Biochemist: The target is the OTU domain of putative ubiquitin thioesterase 232R from Invertebrate iridescent virus 3.

Target sequence: YTVKQVSGDGNCLFRSVCKSIRALRGEKFTHRQLRQMVVDYLRENPEFLQVYLEYVARQRDNSLPSTEQYLSEMSKCGTWGDLICLKTLSEILKVQFNLLILNTKQFQMVSSQDDYPDVIPLGYIDNYHYTSLVPI

Starting minibinder: SRRLIREARSLIPQTREAAKNVSPERRRRTLGALDWVREVVEDPNISPAKRAMILRILIQFMKVFLASQRGQ

Structure prediction before any mutation:
């Protein structure tokens, strides 16, 4: 695999998924489209959204945001992605993500279900930075 | 379920050990996740469905964290 570097502006998860799914499936999404798909999924799944909000708050050591505040920030370009967004994209796109942990060269699967036939490689830079992997 | 609880518990000792070698901020977040596992397992009022959702997230977090620390 070849690493395709993306900016560290908080869109790195969604940009990385766009590049990887385009490279492996030929499907074209913008990073904004993928972000909106996650937002829409969370609005349709309120119990999961509340667990998502608690997870995010604990990761940032912040008070729990309101649902509207979090969904508004998630829809804005530049919000950092996380593992819950990746699991949600797995459910939406029906793919598994095989994370290459770049500092250790270890792989770790992230998916909503373990029986999806398509596996999309994705680079992970420590502390929530994501990058695309393209087959050589 | 009992399988999710067993899986989460099996990752805790390794995760705690690996957390000793990371930045203070990352260690705080990681140990907080371990505390959340305990809270979820010990909460008598949590629904089984909510417990499973949280444990799946925490298991995924620990697996990614441990993979990021192998060879350290």
């Amino acid at each position: 695999y070849t690493v395709k570097q993306v900016s560290g502006d908080g869109n790195c998860l969604f940009r990385s998924v766009c590049k990887s799914i385009r490279a492996l499936r030929g499907e074209k999404f913008t990073h904004r489209q993928l972000r909106q798909m996650v937002v829409d999924y969370l609005r349709e799944n309120p119990e999961f959204l509340q667990v998502y909000l608690e997870y995010v708050a604990r990761q940032r050591d912040n008070s729990l945001p309101s649902t509207e505040q979090y969904l508004s920030e998630m829809s804005k370009c530049g919000t950092w992605g996380d593992l819950i967004c990746l699991k949600t994209l797995s459910e939406i796109l029906k793919v598994q993500f095989n994370l290459l942990i770049l500092n250790t060269k270890q792989f770790q699967m992230v998916s909503s279900q373990d029986d999806y036939p398509d596996v999309i490689p994705l680079g992970y830079i420590d502390n929530y930075h994501y990058t695309s992997l393209v087959p050589i | 379920s009992r399988r999710l609880i067993r899986e989460a518990r099996s990752l805790i000792p390794q995760t705690r050990e690996a957390a000793k070698n990371v930045s203070p901020e990352r260690r705080r977040r990681t140990l907080g996740a371990l505390d959340w596992v305990r809270e979820v397992v010990e909460d008598p009022n949590i629904s089984p469905a909510k417990r499973a959702m949280i444990l799946r997230i925490l298991i995924q977090f620990m697996k990614v964290f441990l993979a990021s620390q192998r060879g350290q």

Structural biologist: The structures and effects we discuss are a model's predictions, plausible but untested by experiment.

Biochemist: What do the binder mutations Gln60Trp and Ser68Gln, in helix 3, do?

Structural biologist: They give a poorer predicted binder. Trp60 still lies against target Leu83 and Val110, but loses glutamine's contact with target Lys87 and its hydrogen bond to the Met109 backbone. Gln68 only grazes the target, giving up a backbone hydrogen bond to Asn103.

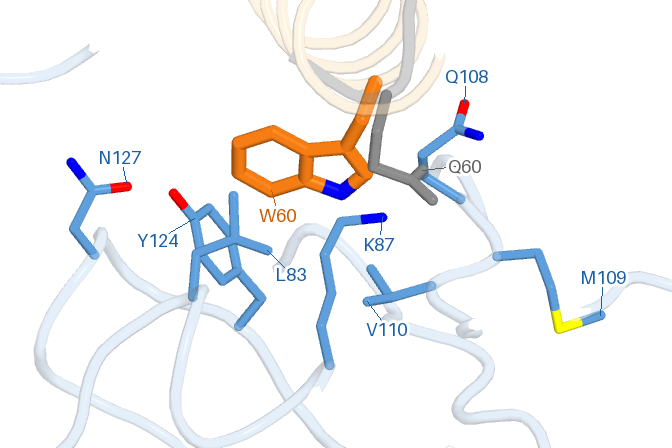
Gln60Trp near target Leu83, Met109 and Val110, with the old side chain gray, the new orange and target residues blue. The close-ups each come from a single predicted structure, whose polar contacts are dashed; some don't hold up in repeat predictions, and the text doesn't count them.

Biochemist: From the start again, what about Lys50Arg and Val64Leu?

Structural biologist: The pair comes out slightly ahead in the prediction and becomes the running best. Position 50 trades packing against target Val51 for a salt bridge with Glu54. Further along helix 3, the longer Leu64 reaches target Leu83, Gln108 and Val110, whereas valine rested on Tyr124.

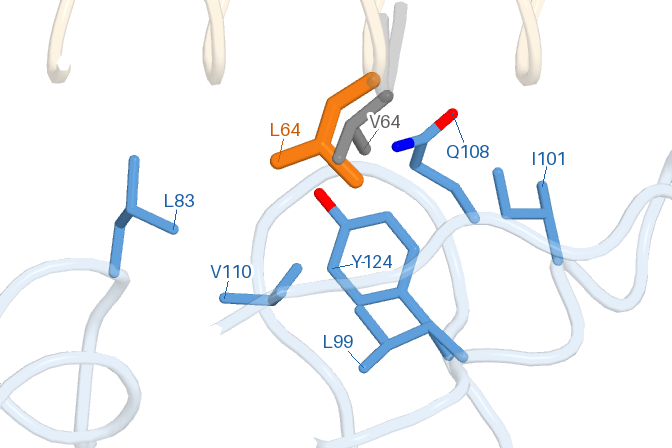
Val64Leu among target Leu83, Gln108, Val110 and Tyr124.

Biochemist: And adding Glu39Arg with Arg70Asn?

Structural biologist: The predicted effect is negative. Glu39, in binder helix 2, pairs with target Arg58, so arginine probably turns attraction into repulsion. The shorter Asn70 also loses most of its contact with target Gln106.

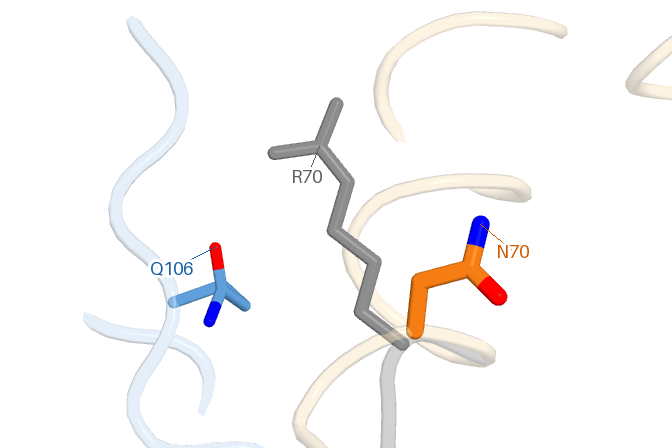
Arg70Asn beside target Gln106.

Biochemist: How do Arg28Glu and Leu64Ile fare?

Structural biologist: Predicted binding is about the same, and neither is kept. Binder position 28 has no steady target contact with either charge. Ile64 only brushes the target patch around Leu83 and Val110, suggesting some tolerance for looser packing.

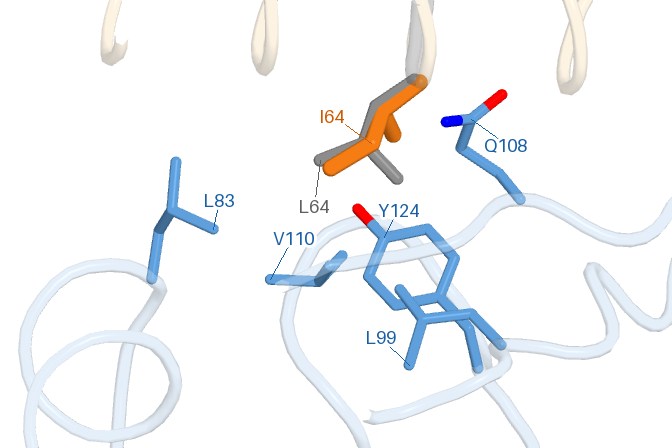
Leu64Ile near target Leu83, Leu99 and Val110.

Biochemist: What happens with Gln60Thr and Ser68Ala?

Structural biologist: This design is predicted to bind more tightly and becomes the running best. Thr60 hydrogen-bonds to target Lys87 instead of the Met109 backbone, while still touching Leu83 and Val110. Its hydroxyl and methyl seem suited to that mixed surface. Ala68 settles against target Asp126, which serine only skimmed. Either mutation could supply the gain.

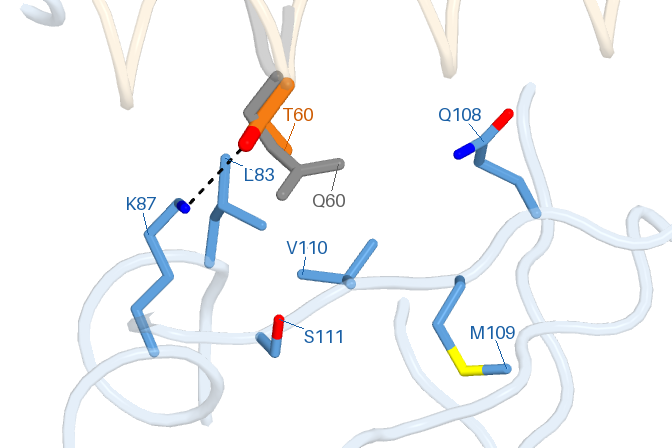
Gln60Thr beside target Leu83, Lys87 and Val110.

Biochemist: What about Trp36Glu and Ile57Val on top of that?

Structural biologist: The result is expected to be a weaker binder. Trp36, in binder helix 2, spreads across target Glu54, Tyr55 and Arg58. Glutamate keeps the Tyr55 contact and pairs with Arg58, but binder Glu39 loses its own bridge there. The smaller Val57 lets go of target Tyr52 and Tyr55. Reduced packing on this target helix is a likely cause.

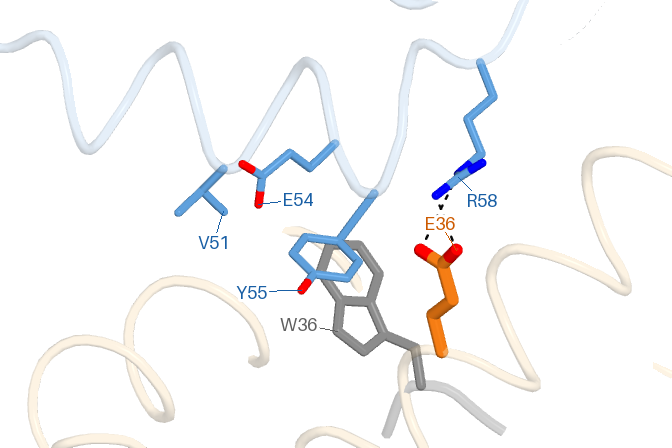
Trp36Glu facing target Glu54, Tyr55 and Arg58.

Biochemist: How about Arg29Gln with Arg50Trp?

Structural biologist: They come out behind in the prediction. Gln29 stays against target Gln59 and adds a hydrogen bond to its backbone. Trp50 rests on target Glu47 and Val51 but forfeits the Glu54 salt bridge, while binder Met53 loses target Phe48 and Val51. This acidic stretch may prefer a flexible, positive side chain.

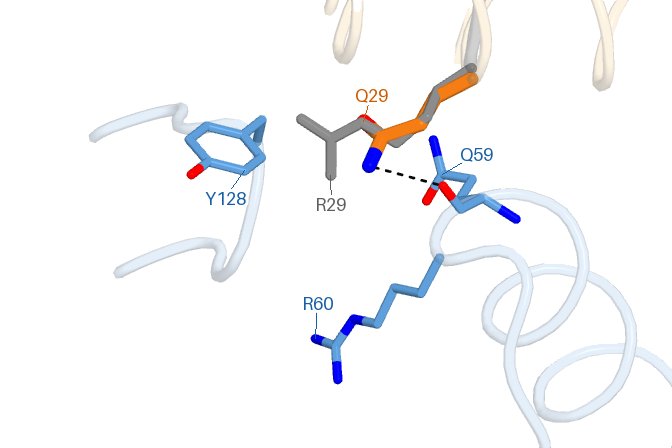
Arg29Gln near target Gln59, Arg60 and Tyr128.

Biochemist: And Arg50Tyr with Ile54Asn?

Structural biologist: That is a far poorer predicted binder. The model cannot place it reliably, so its contacts are unknown. Binder Arg50 had paired with target Glu54, and binder Ile54 had covered target Val51. Removing a charge and a hydrophobic contact together may unseat this end of helix 3.

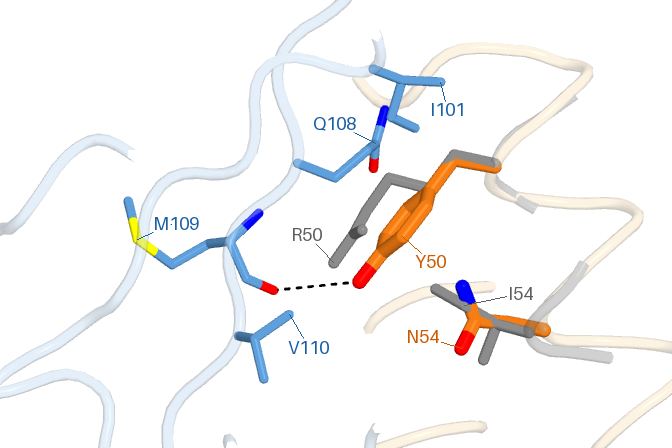
Arg50Tyr and Ile54Asn, with the old binder overlaid on the new pose and target Ile101, Gln108, Met109 and Val110 drawn.

Biochemist: What do Lys63His and Leu64Ile do to the running best?

Structural biologist: It is predicted to bind slightly more weakly. His63 touches target Gln108 as lysine did. Ile64 keeps target Val110 and Tyr124 and swaps Gln108 for Leu99. The small cost might lie elsewhere, as binder Met53 and Ala67 lose target Phe48 and Ile101, respectively.

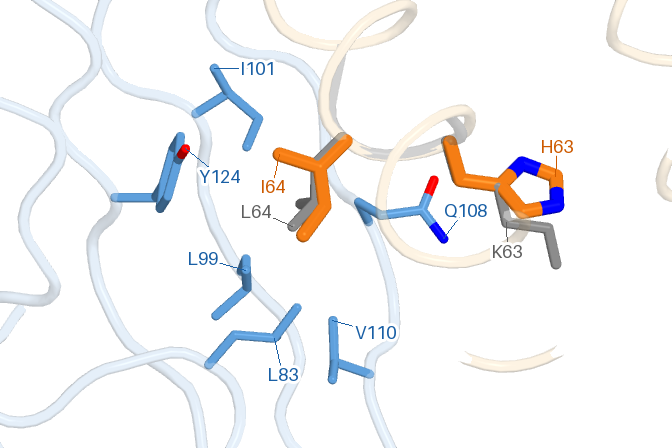
Leu64Ile and Lys63His near target Leu99, Gln108 and Val110.

Biochemist: What about a trial of Thr60Gln and Leu64Val?

Structural biologist: The predicted effect is roughly neutral, so the running best stands. Both restore starting residues. Gln60 regains the bond to target Met109's backbone, and Val64 meets target Leu83, Leu99, Gln108 and Tyr124. This hints that binder Ala68 contributed to the earlier gain, though no trial tests it alone.

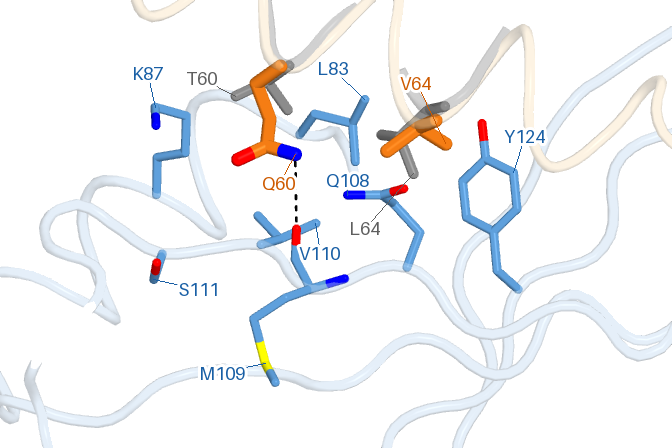
Leu64Val and Thr60Gln beside target Lys87, Met109 and Tyr124.

Biochemist: And Thr60Met with Ala68Thr?

Structural biologist: They come out far behind in the prediction. Met60 keeps target Leu83 and Val110 but loses the Lys87 hydrogen bond. Thr68 adds contact with target Ile101 and a backbone bond to Asn103, while binder Ala67 loses Ile101. Lost polarity at 60 or added bulk at 68 could matter, but the contacts don't explain so large a drop.

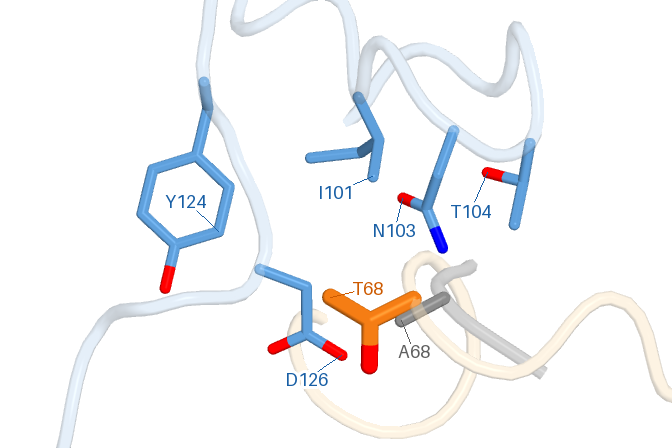
Ala68Thr near target Ile101, Asn103 and Asp126.

Biochemist: How do Ala33Pro and Met53Leu fare?

Structural biologist: They make a better predicted binder, the new running best. In helix 2, Ala33 hardly reached target Gln59, whereas proline's ring sits against Tyr55, Arg58 and Gln59. Proline often disrupts helices, but here it may fill a gap. Leu53 keeps methionine's target partners, Glu47, Phe48 and Val51, and binder Arg56 gains a salt bridge to target Asp114.

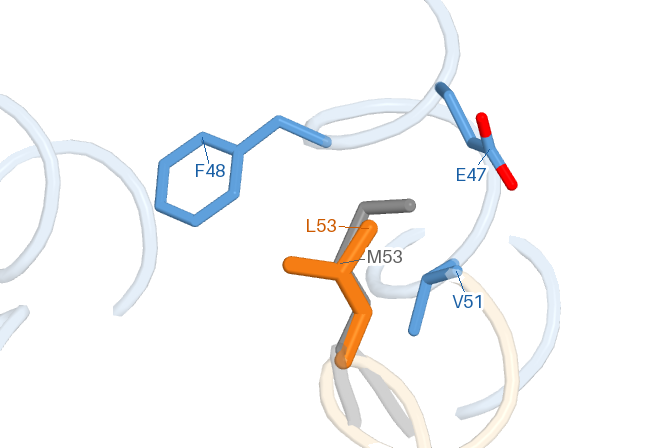
Met53Leu against target Glu47, Phe48 and Val51.

Biochemist: What follows from Arg29Asn and Leu53Met?

Structural biologist: Predicted binding barely changes, and neither is kept. Asn29 still touches target Gln59 and removes a positive charge near target Arg60, while Met53 lacks leucine's contact with target Phe48. Methionine's harmless return points toward Pro33 as the previous trial's contributor, unless these two mutations offset each other.

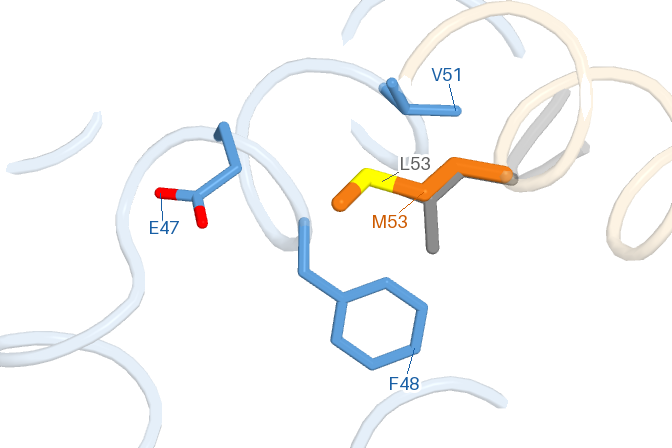
Leu53Met against target Glu47, Phe48 and Val51.

Biochemist: And Arg56Asp with Ile57Leu?

Structural biologist: They come out about level in the prediction, leaving the running best unchanged. Binder position 56 switches its salt bridge from target Asp114 to Lys87, so either charge finds a partner. Leu57 keeps target Val51 and Tyr55 and exchanges Lys87 for Tyr52.

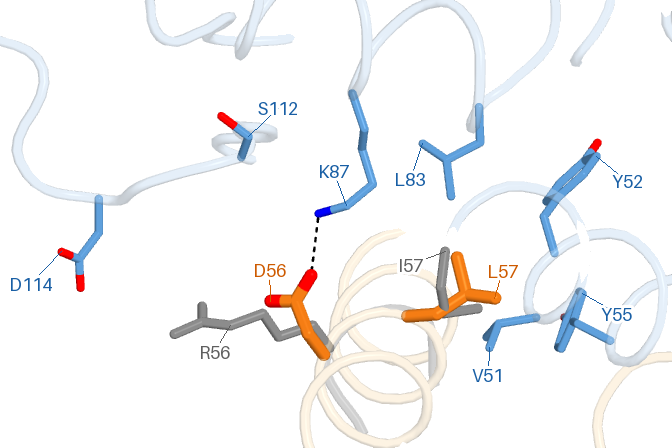
Ile57Leu and Arg56Asp near target Tyr52, Tyr55, Lys87 and Asp114.

Biochemist: Which design is best overall?

Structural biologist: The one carrying Ala33Pro, Lys50Arg, Met53Leu, Gln60Thr, Val64Leu and Ser68Ala. It is expected to be a far stronger binder than the start, and its interface is modelled with confidence.

Final sequence: SRRLIREARSLIPQTREAAKNVSPERRRRTLGPLDWVREVVEDPNISPARRALILRILITFMKLFLAAQRGQ

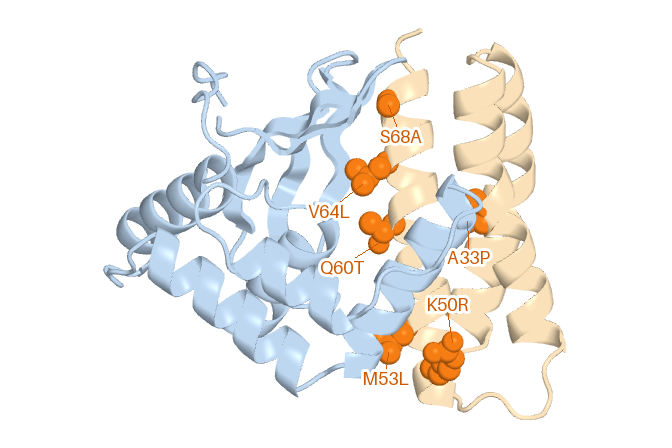
The final complex, target pale blue and binder pale orange, with side chains that differ from the start as orange spheres.

Biochemist: So what does this target want from a binder?

Structural biologist: Since mutations came in pairs, individual preferences are inferred. The predictions favor covering the target helix around Val51 and Tyr55 with nonpolar binder residues: Pro33, Trp36, leucine or methionine at 53, Ile54, and isoleucine or leucine at 57. Complementary charges flank them, binder Glu39 facing target Arg58 and binder Arg50 facing target Glu54.

Near target Leu83, Lys87 and Val110, they favor a hydrogen-bonding threonine or glutamine at binder position 60 and an aliphatic residue at 64, followed by a small one at 68. They argue against a positive charge at 39, aromatics at 50, polar replacements at 36 or 54, and a large hydrophobic residue at 60 combined with extra bulk at 68.